A tyrosine on one strand of the target lies between the two chains of the starting antibody Fv, touched by both. The target is a DUF2283 domain-containing protein from Planctomycetaceae, possibly just one domain of it. All structures and effects on binding here are computed, and none has been tested by experiment.

Target sequence: MKFVRYNDQVAVIVKSGQELLAENPGSDLDNHLGLWFGEVNEAGRPIVYTIPEEHVDAAETVSPIYQH

Starting design, the first lead: VH: QVQLQESGPGLVKPSETLSLTCTVSGGSISNSDYYWGWIRQPPGKGLEWIGSINYKGTTDYNPSLKSRVTISVDTSKNQFSLKMNSMTAADTAVYYCARIPEILVDADTNEWIRYFDYWGQGTLVTVSS VL: QSALTQPPSVSGAPGQRVAISCTGSSAFFERSIFVHWYQQLPRTAPKLLIYGLNQRPSGVPDRFSGSQSGTSASLVITGLQPEDEADYFCQSFVNSTGVSVFGTGTKVTVL

Computed backbone of the complex, before any changes:
Amino acid sequence: MKFVRYNDQVAVIVKSGQELLAENPGSDLDNHLGLWFGEVNEAGRPIVYTIPEEHVDAAETVSPIYQH
Amino acid sequence: QVQLQESGPGLVKPSETLSLTCTVSGGSISNSDYYWGWIRQPPGKGLEWIGSINYKGTTDYNPSLKSRVTISVDTSKNQFSLKMNSMTAADTAVYYCARIPEILVDADTNEWIRYFDYWGQGTLVTVSS
Amino acid sequence: QSALTQPPSVSGAPGQRVAISCTGSSAFFERSIFVHWYQQLPRTAPKLLIYGLNQRPSGVPDRFSGSQSGTSASLVITGLQPEDEADYFCQSFVNSTGVSVFGTGTKVTVL
Repeated sequence: MKFVRYNDQVAVIVKSGQELLAENPGSDLDNHLGLWFGEVNEAGRPIVYTIPEEHVDAAETVSPIYQH
Repeated sequence: QVQLQESGPGLVKPSETLSLTCTVSGGSISNSDYYWGWIRQPPGKGLEWIGSINYKGTTDYNPSLKSRVTISVDTSKNQFSLKMNSMTAADTAVYYCARIPEILVDADTNEWIRYFDYWGQGTLVTVSS
Repeated sequence: QSALTQPPSVSGAPGQRVAISCTGSSAFFERSIFVHWYQQLPRTAPKLLIYGLNQRPSGVPDRFSGSQSGTSASLVITGLQPEDEADYFCQSFVNSTGVSVFGTGTKVTVL
């Protein structure tokens, strides 16, 4: 899994810009990432936010939620 | 850091037109990721969204205000504007401009969110004879 | 226009937990809508506190969280602090119409 930081929170990249564009033809989403912050909706599906790639930073490979 | 600043007259006579401008600095109004919006708040009361516009001039308006509201954008000046006709005392409020990210959150259902992440300081508009 | 209804006020002592509800019509919430939250300190502009389900902008303390269940959304403040005394507004976006709707507002008082 690849980890990034957005608004000082760690997220997992679950979709590339190519995948987002293929799923949304005619969009400008090729410059975006699908980020998962561990959230699920009431149906139990992951909530994936499309965030501009330029707004994310590199992060460590281990989620900080296990830190004390 | 993106900043927004409202400008325009603070006093408007009844039946006249309000004209406000929001100047954006530290970012570009031409960015396709954002809408730009106007929100008002009568003194001591809640928030009311007026309308929003993107860099292409695509607009959405509050249905209760739509008949007398026009929002426009000038990308060359990095500004967007509000005109509201037929002002009355009930329109006395603090007027805010704000940036509105638009984010896809469910591609299967084509669900998007819009929220107001940066706000101007607000400008009081009083409607009085 | 459809309203998002909030209690007019809630209160708590420092260190306590308070929750602010945001309730729309059943049709409004049946599509798993997202509710965003704003804090407004006296005589200032609103400030984004929570967007999406439970996302915090940089600088917002993790004692603020959002949740959603059925026809209601909630803002939860744990470890209540004196500086949390403010007005709080929920907001949602209706995809089919392009309309944004604010809640009625809740005053939080710290005892």

Binder residues are marked HC (heavy chain) or LC (light chain) and numbered sequentially along each chain. Unmarked residues belong to the target.

## LC Gly52 and Asn54

Q: What follows from replacing LC glycine 52 to asparagine and LC asparagine 54 to methionine, both in CDR-L2?

A: Computed binding goes down sharply, and no reliable complex is modelled. In the current lead, LC Gly52 only grazes Tyr49, while LC Asn54 has a backbone hydrogen bond with Glu39. A side chain in place of glycine may crowd the loop, but either replacement could be responsible.

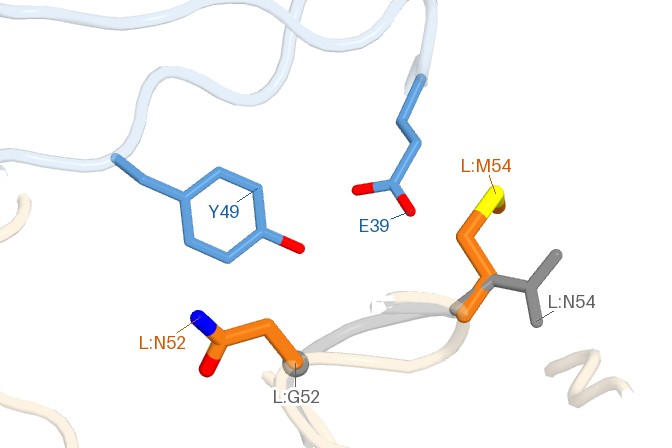
LC Gly52 to asparagine and Asn54 to methionine, overlaid on the lead's pose, with old side chains gray, new ones orange and target Glu39 and Tyr49 blue. Dashes in these pictures mark polar contacts in a single prediction; some don't hold up in repeat predictions, and the text doesn't count them.

## LC Gln55

Q: How does LC glutamine 55 to tyrosine fare?

A: It is computed to be strongly unfavorable, with no dependable pose. This CDR-L2 glutamine rests against Phe37, Glu39 and Tyr49 and hydrogen-bonds to Glu39. A rigid ring may fit that space less well than a flexible chain.

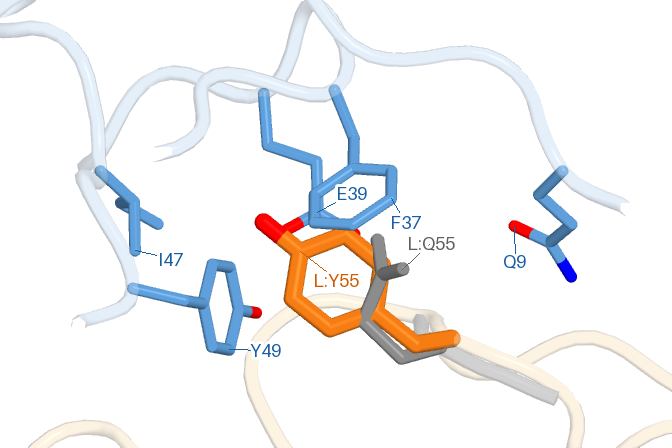
LC Gln55 to tyrosine, overlaid on the lead's pose near Phe37, Glu39 and Tyr49.

## LC Tyr51

Q: What does the framework replacement LC tyrosine 51 to leucine do?

A: Computed binding falls steeply, and the variant has no convincing placement. The tyrosine hydrogen-bonds to Asn7, which a leucine side chain cannot do. Its ring may also support the neighboring loop.

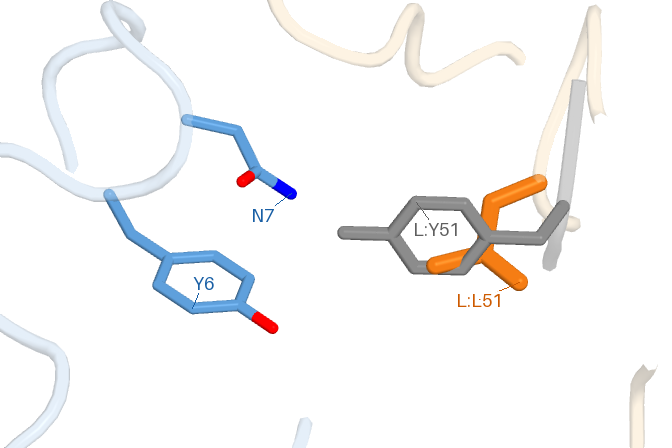
LC Tyr51 to leucine, overlaid on the lead's pose beside Tyr6 and Asn7.

## LC Leu53

Q: What is the effect of LC leucine 53 to threonine in CDR-L2?

A: The effect is computed to be very unfavorable, leaving the binding mode uncertain. Leucine lies against Glu39 and Ile47 and has a backbone hydrogen bond with Tyr49. Shorter, more polar threonine probably cannot fill the same space.

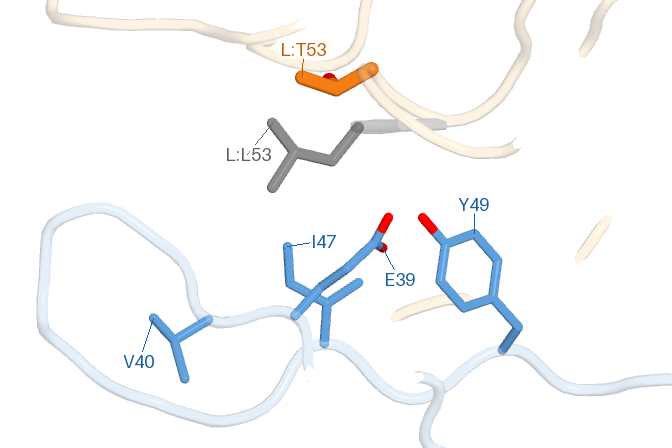
LC Leu53 to threonine, overlaid on the lead's pose near Glu39, Ile47 and Tyr49.

## HC Ile103

Q: What happens with HC isoleucine 103 to methionine in CDR-H3?

A: Computed binding stays about level, so isoleucine remains. Methionine keeps the contacts with Tyr49 and Thr50 and also reaches Ile51. Elsewhere, HC Asp33 no longer sits near the like-charged Glu54, but these shifts bring no net gain.

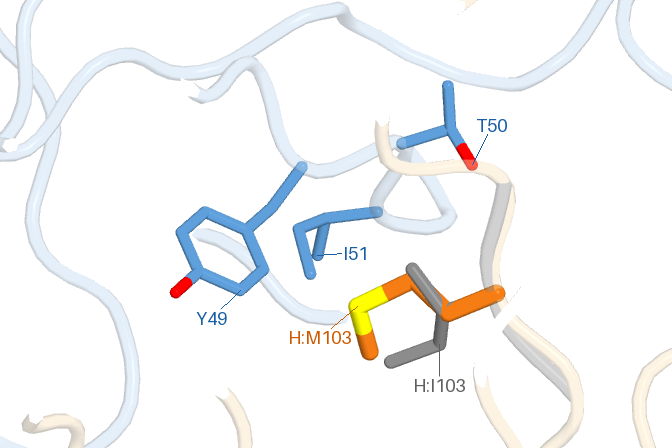
HC Ile103 to methionine, with Tyr49, Thr50 and Ile51.

## HC Leu104

Q: How does the design respond to HC leucine 104 to threonine?

A: Computed binding goes far down, and the model finds no trustworthy pose. This CDR-H3 leucine leans on Thr50 and hydrogen-bonds to it backbone to backbone. Threonine offers less nonpolar surface, and its branch next to the backbone may disturb that pairing.

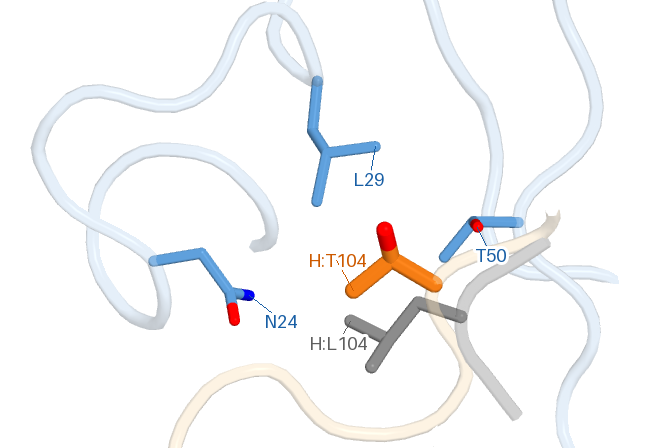
HC Leu104 to threonine, overlaid on the lead's pose near Asn24, Leu29 and Thr50.

## HC Ala107

Q: What comes of HC alanine 107 to serine in CDR-H3?

A: Computed binding goes up, and this variant becomes the current lead. Alanine only brushes Glu23 and Asn24, whereas serine hydrogen-bonds to both and sits against Glu23. A small hydroxyl seems to suit this polar patch, even though HC Leu104 loses its packing against Thr50.

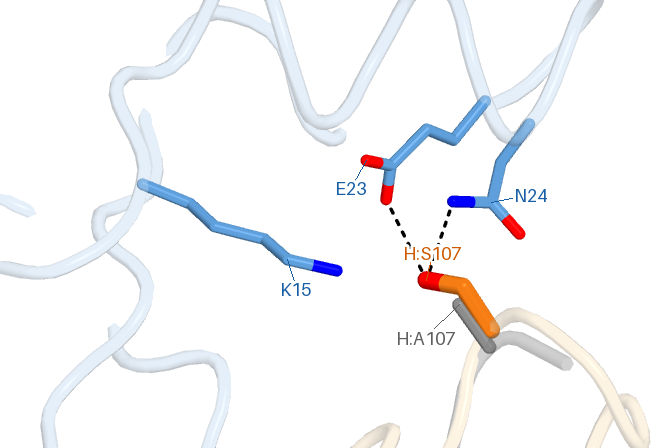
HC Ala107 to serine, with Lys15, Glu23 and Asn24.

## LC Ile33 and Gln55

Q: What do LC isoleucine 33 to threonine and LC glutamine 55 to arginine do together?

A: The pair is computed to be favorable, and both are carried forward. LC position 33, in CDR-L1, has no lasting target contact before or after. LC Arg55 keeps the packing on Phe37, Glu39 and Tyr49, forms a salt bridge with Glu39 and adds a hydrogen bond to Gln9. A positive charge beside the glutamate is a plausible explanation, but neither replacement is tested alone.

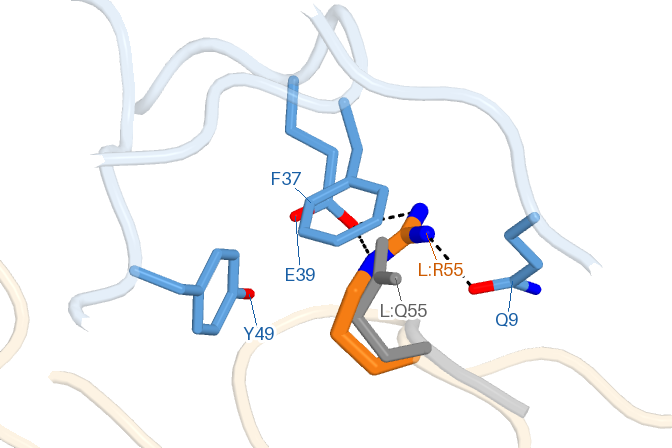
LC Gln55 to arginine, with Gln9, Phe37, Glu39 and Tyr49.

## HC Asp106

Q: Where does HC aspartate 106 to isoleucine, in CDR-H3, take the design?

A: Computed binding rises, and isoleucine joins the current lead. The aspartate's salt bridge with Lys15 gives way to packing against that lysine, while the backbone pairing with Val48 persists. HC Leu104 also settles back onto Thr50. Lysine has a long hydrocarbon stem, and covering it may be worth more here than pairing with its charge.

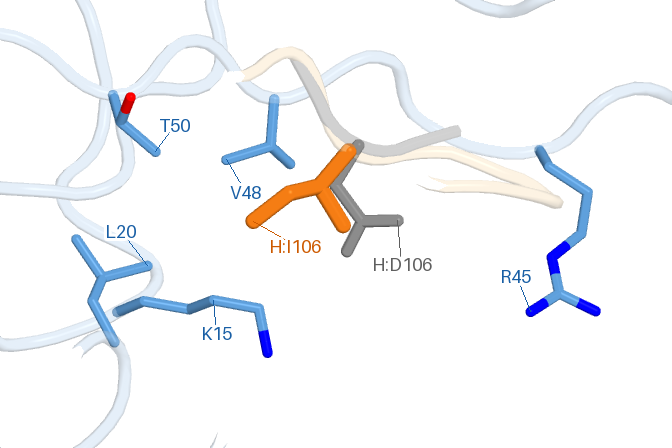
HC Asp106 to isoleucine, with Lys15, Leu20, Val48 and Thr50.

## HC Ile103 again

Q: What about HC isoleucine 103 to leucine?

A: It is computed to be roughly neutral and is not adopted. Isoleucine rests on Tyr49, while leucine only skims Tyr49, Thr50 and Ile51. Together with the methionine variant, this suggests that the exact nonpolar shape matters little here.

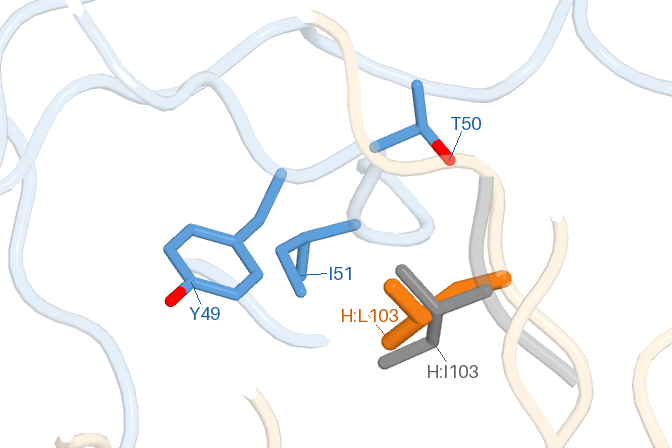
HC Ile103 to leucine, with Tyr49, Thr50 and Ile51.

## HC Leu104 again

Q: How does HC leucine 104 to phenylalanine compare with the current lead?

A: Computed binding hardly moves, and leucine stays. The ring preserves the Thr50 contacts and extends to Asn24 and Leu29. HC Ile103 picks up Ile51 and HC Ile106 picks up Thr50, but HC Asp33 loses its hydrogen bond to His32. Gains and losses may cancel.

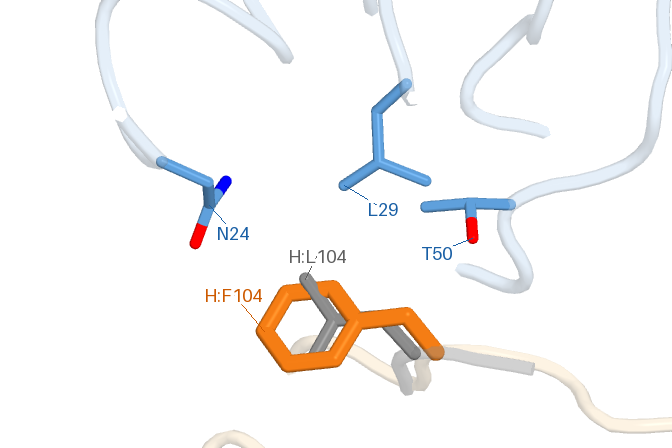
HC Leu104 to phenylalanine, with Asn24, Leu29 and Thr50.

## LC Arg56

Q: What results from LC arginine 56 to lysine in CDR-L2?

A: Computed binding is essentially unchanged, so the current lead stands. Arginine has only glancing contact with Gln9, and lysine is similarly loose against Asn7 and Gln9. Both are positively charged, and neither seems to contribute much.

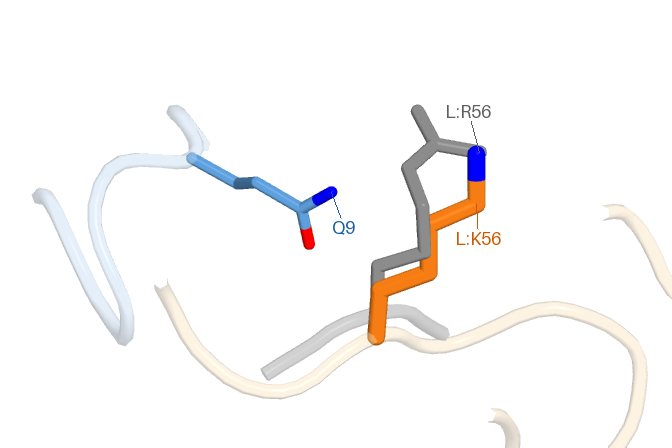
LC Arg56 to lysine, beside Gln9.

## LC Arg55 and Ser58

Q: What happens when LC arginine 55 to tyrosine is combined with LC serine 58 to proline in CDR-L2?

A: This combination is computed to be highly unfavorable and is dropped. Tyrosine packs against Gln9, Phe37 and Tyr49, but has only a hydrogen bond to Glu39 in place of the salt bridge. Proline touches Asn7 but gives up the serine's hydrogen bonds to Asp8 and the Asn7 backbone.

LC Tyr51 regains its bond to Asn7, while LC Leu53 loses Ile47, LC Asn54 loses Glu39 and framework LC Ser69 loses Glu42. The earlier tyrosine variant makes LC position 55 a suspect, though proline may share the blame.

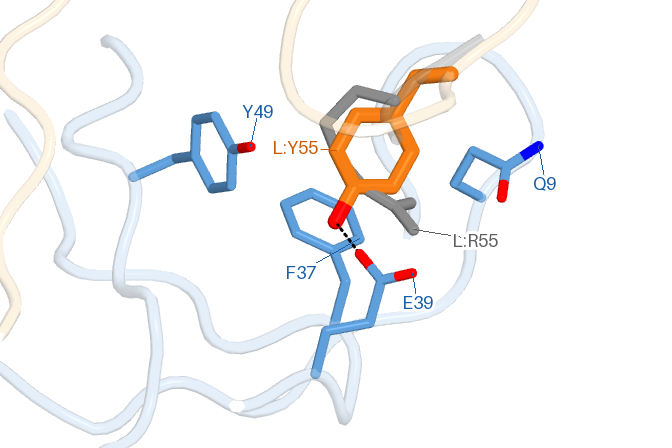
LC Arg55 to tyrosine, with Gln9, Phe37, Glu39 and Tyr49.

## HC Leu104 revisited

Q: What is the result of HC leucine 104 to isoleucine?

A: Computed binding goes down, and leucine is retained. The backbone bonds with Thr50 survive, but the side chain now leans on Leu29, leaving HC Ile106 to pack against Thr50. Isoleucine and threonine both branch at the beta carbon, whereas leucine and phenylalanine do not, so early branching may be the difficulty.

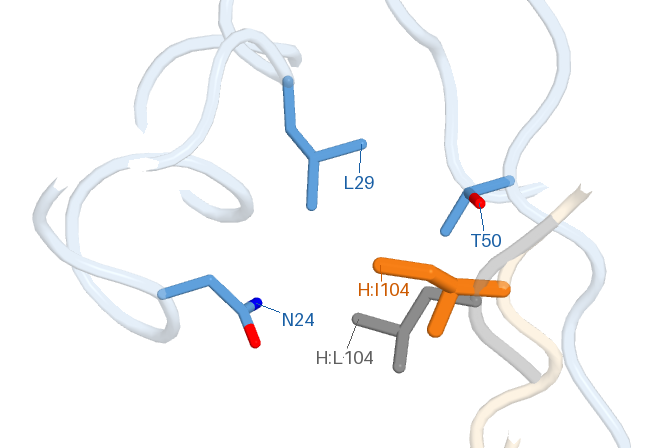
HC Leu104 to isoleucine, with Asn24, Leu29 and Thr50.

## HC Ile106

Q: How does HC isoleucine 106 to phenylalanine turn out?

A: It is computed to be unfavorable, so the current lead keeps isoleucine. Phenylalanine maintains the Lys15 contact and the backbone pairing with Val48, and adds packing on Leu20, Val48 and Thr50. These contacts do not explain the decline, though the ring may be too bulky.

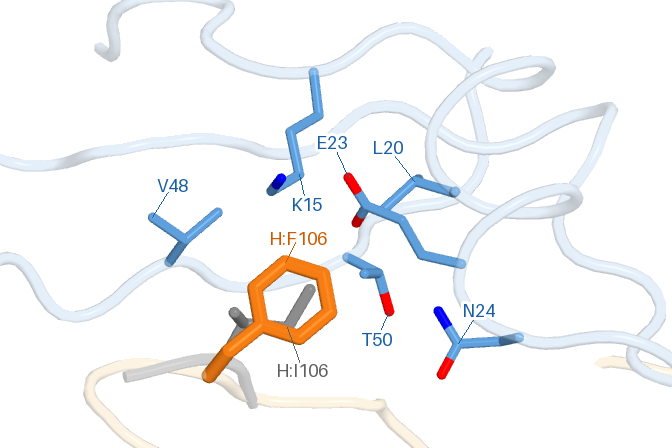
HC Ile106 to phenylalanine, with Lys15, Leu20, Val48 and Thr50.

## LC Arg56 again

Q: What does LC arginine 56 to threonine do?

A: Computed binding holds about steady, and the replacement is not kept. Threonine turns a faint touch on Gln9 into a hydrogen bond. Neither that bond nor the loss of charge appears to matter much.

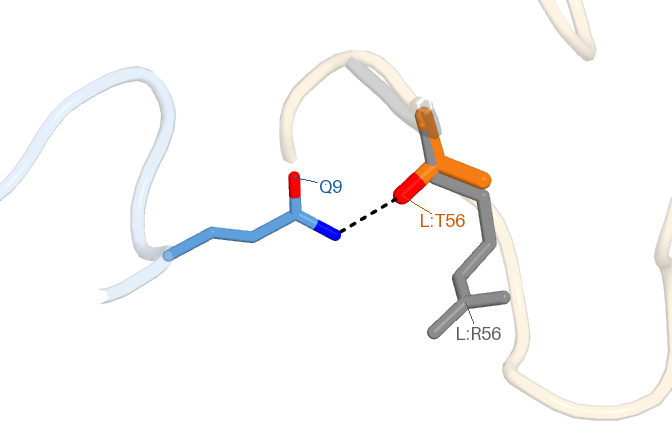
LC Arg56 to threonine, beside Gln9.

## The resulting design

The best design overall carries HC Ile106, HC Ser107, LC Thr33 and LC Arg55. Its computed binding is far above that of the start, and its interface is modelled with confidence.

Final sequence: VH: QVQLQESGPGLVKPSETLSLTCTVSGGSISNSDYYWGWIRQPPGKGLEWIGSINYKGTTDYNPSLKSRVTISVDTSKNQFSLKMNSMTAADTAVYYCARIPEILVISDTNEWIRYFDYWGQGTLVTVSS VL: QSALTQPPSVSGAPGQRVAISCTGSSAFFERSTFVHWYQQLPRTAPKLLIYGLNRRPSGVPDRFSGSQSGTSASLVITGLQPEDEADYFCQSFVNSTGVSVFGTGTKVTVL

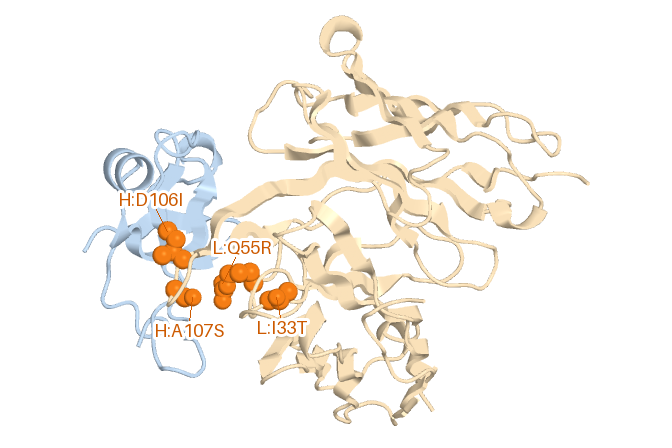
The whole final complex, with the target pale blue, the binder pale orange and side chains that differ from the start as orange spheres.

## What this target wants

The predictions favor a binder that grips the strand from Ile47 to Thr50 with both chains. In CDR-H3, HC positions 104 and 106 pair with the backbone of Thr50 and Val48. They favor leucine or phenylalanine at HC 104 and a medium-sized aliphatic side chain at HC 106. HC Ile103 and Val105 cover Tyr49, and HC Asp108 forms a salt bridge with Arg45. Serine is preferred over alanine at HC 107, although the final model places it against Ile47, so its bonds to Glu23 and Asn24 are uncertain.

On the light chain, the predictions favor LC Leu53 against Ile47 and a long, flexible side chain facing Glu39 at LC 55, probably best positively charged. They also favor keeping LC Tyr51, even though its bond to Asn7 is absent from the final model. HC 103 and LC 56 tolerate the alternatives tried.

The models argue against beta-branching at HC 104, aspartate or phenylalanine at HC 106, threonine at LC 53 and tyrosine at LC 55. LC Gly52, Asn54 and Ser58 are safest left alone, though each is replaced only as part of a pair.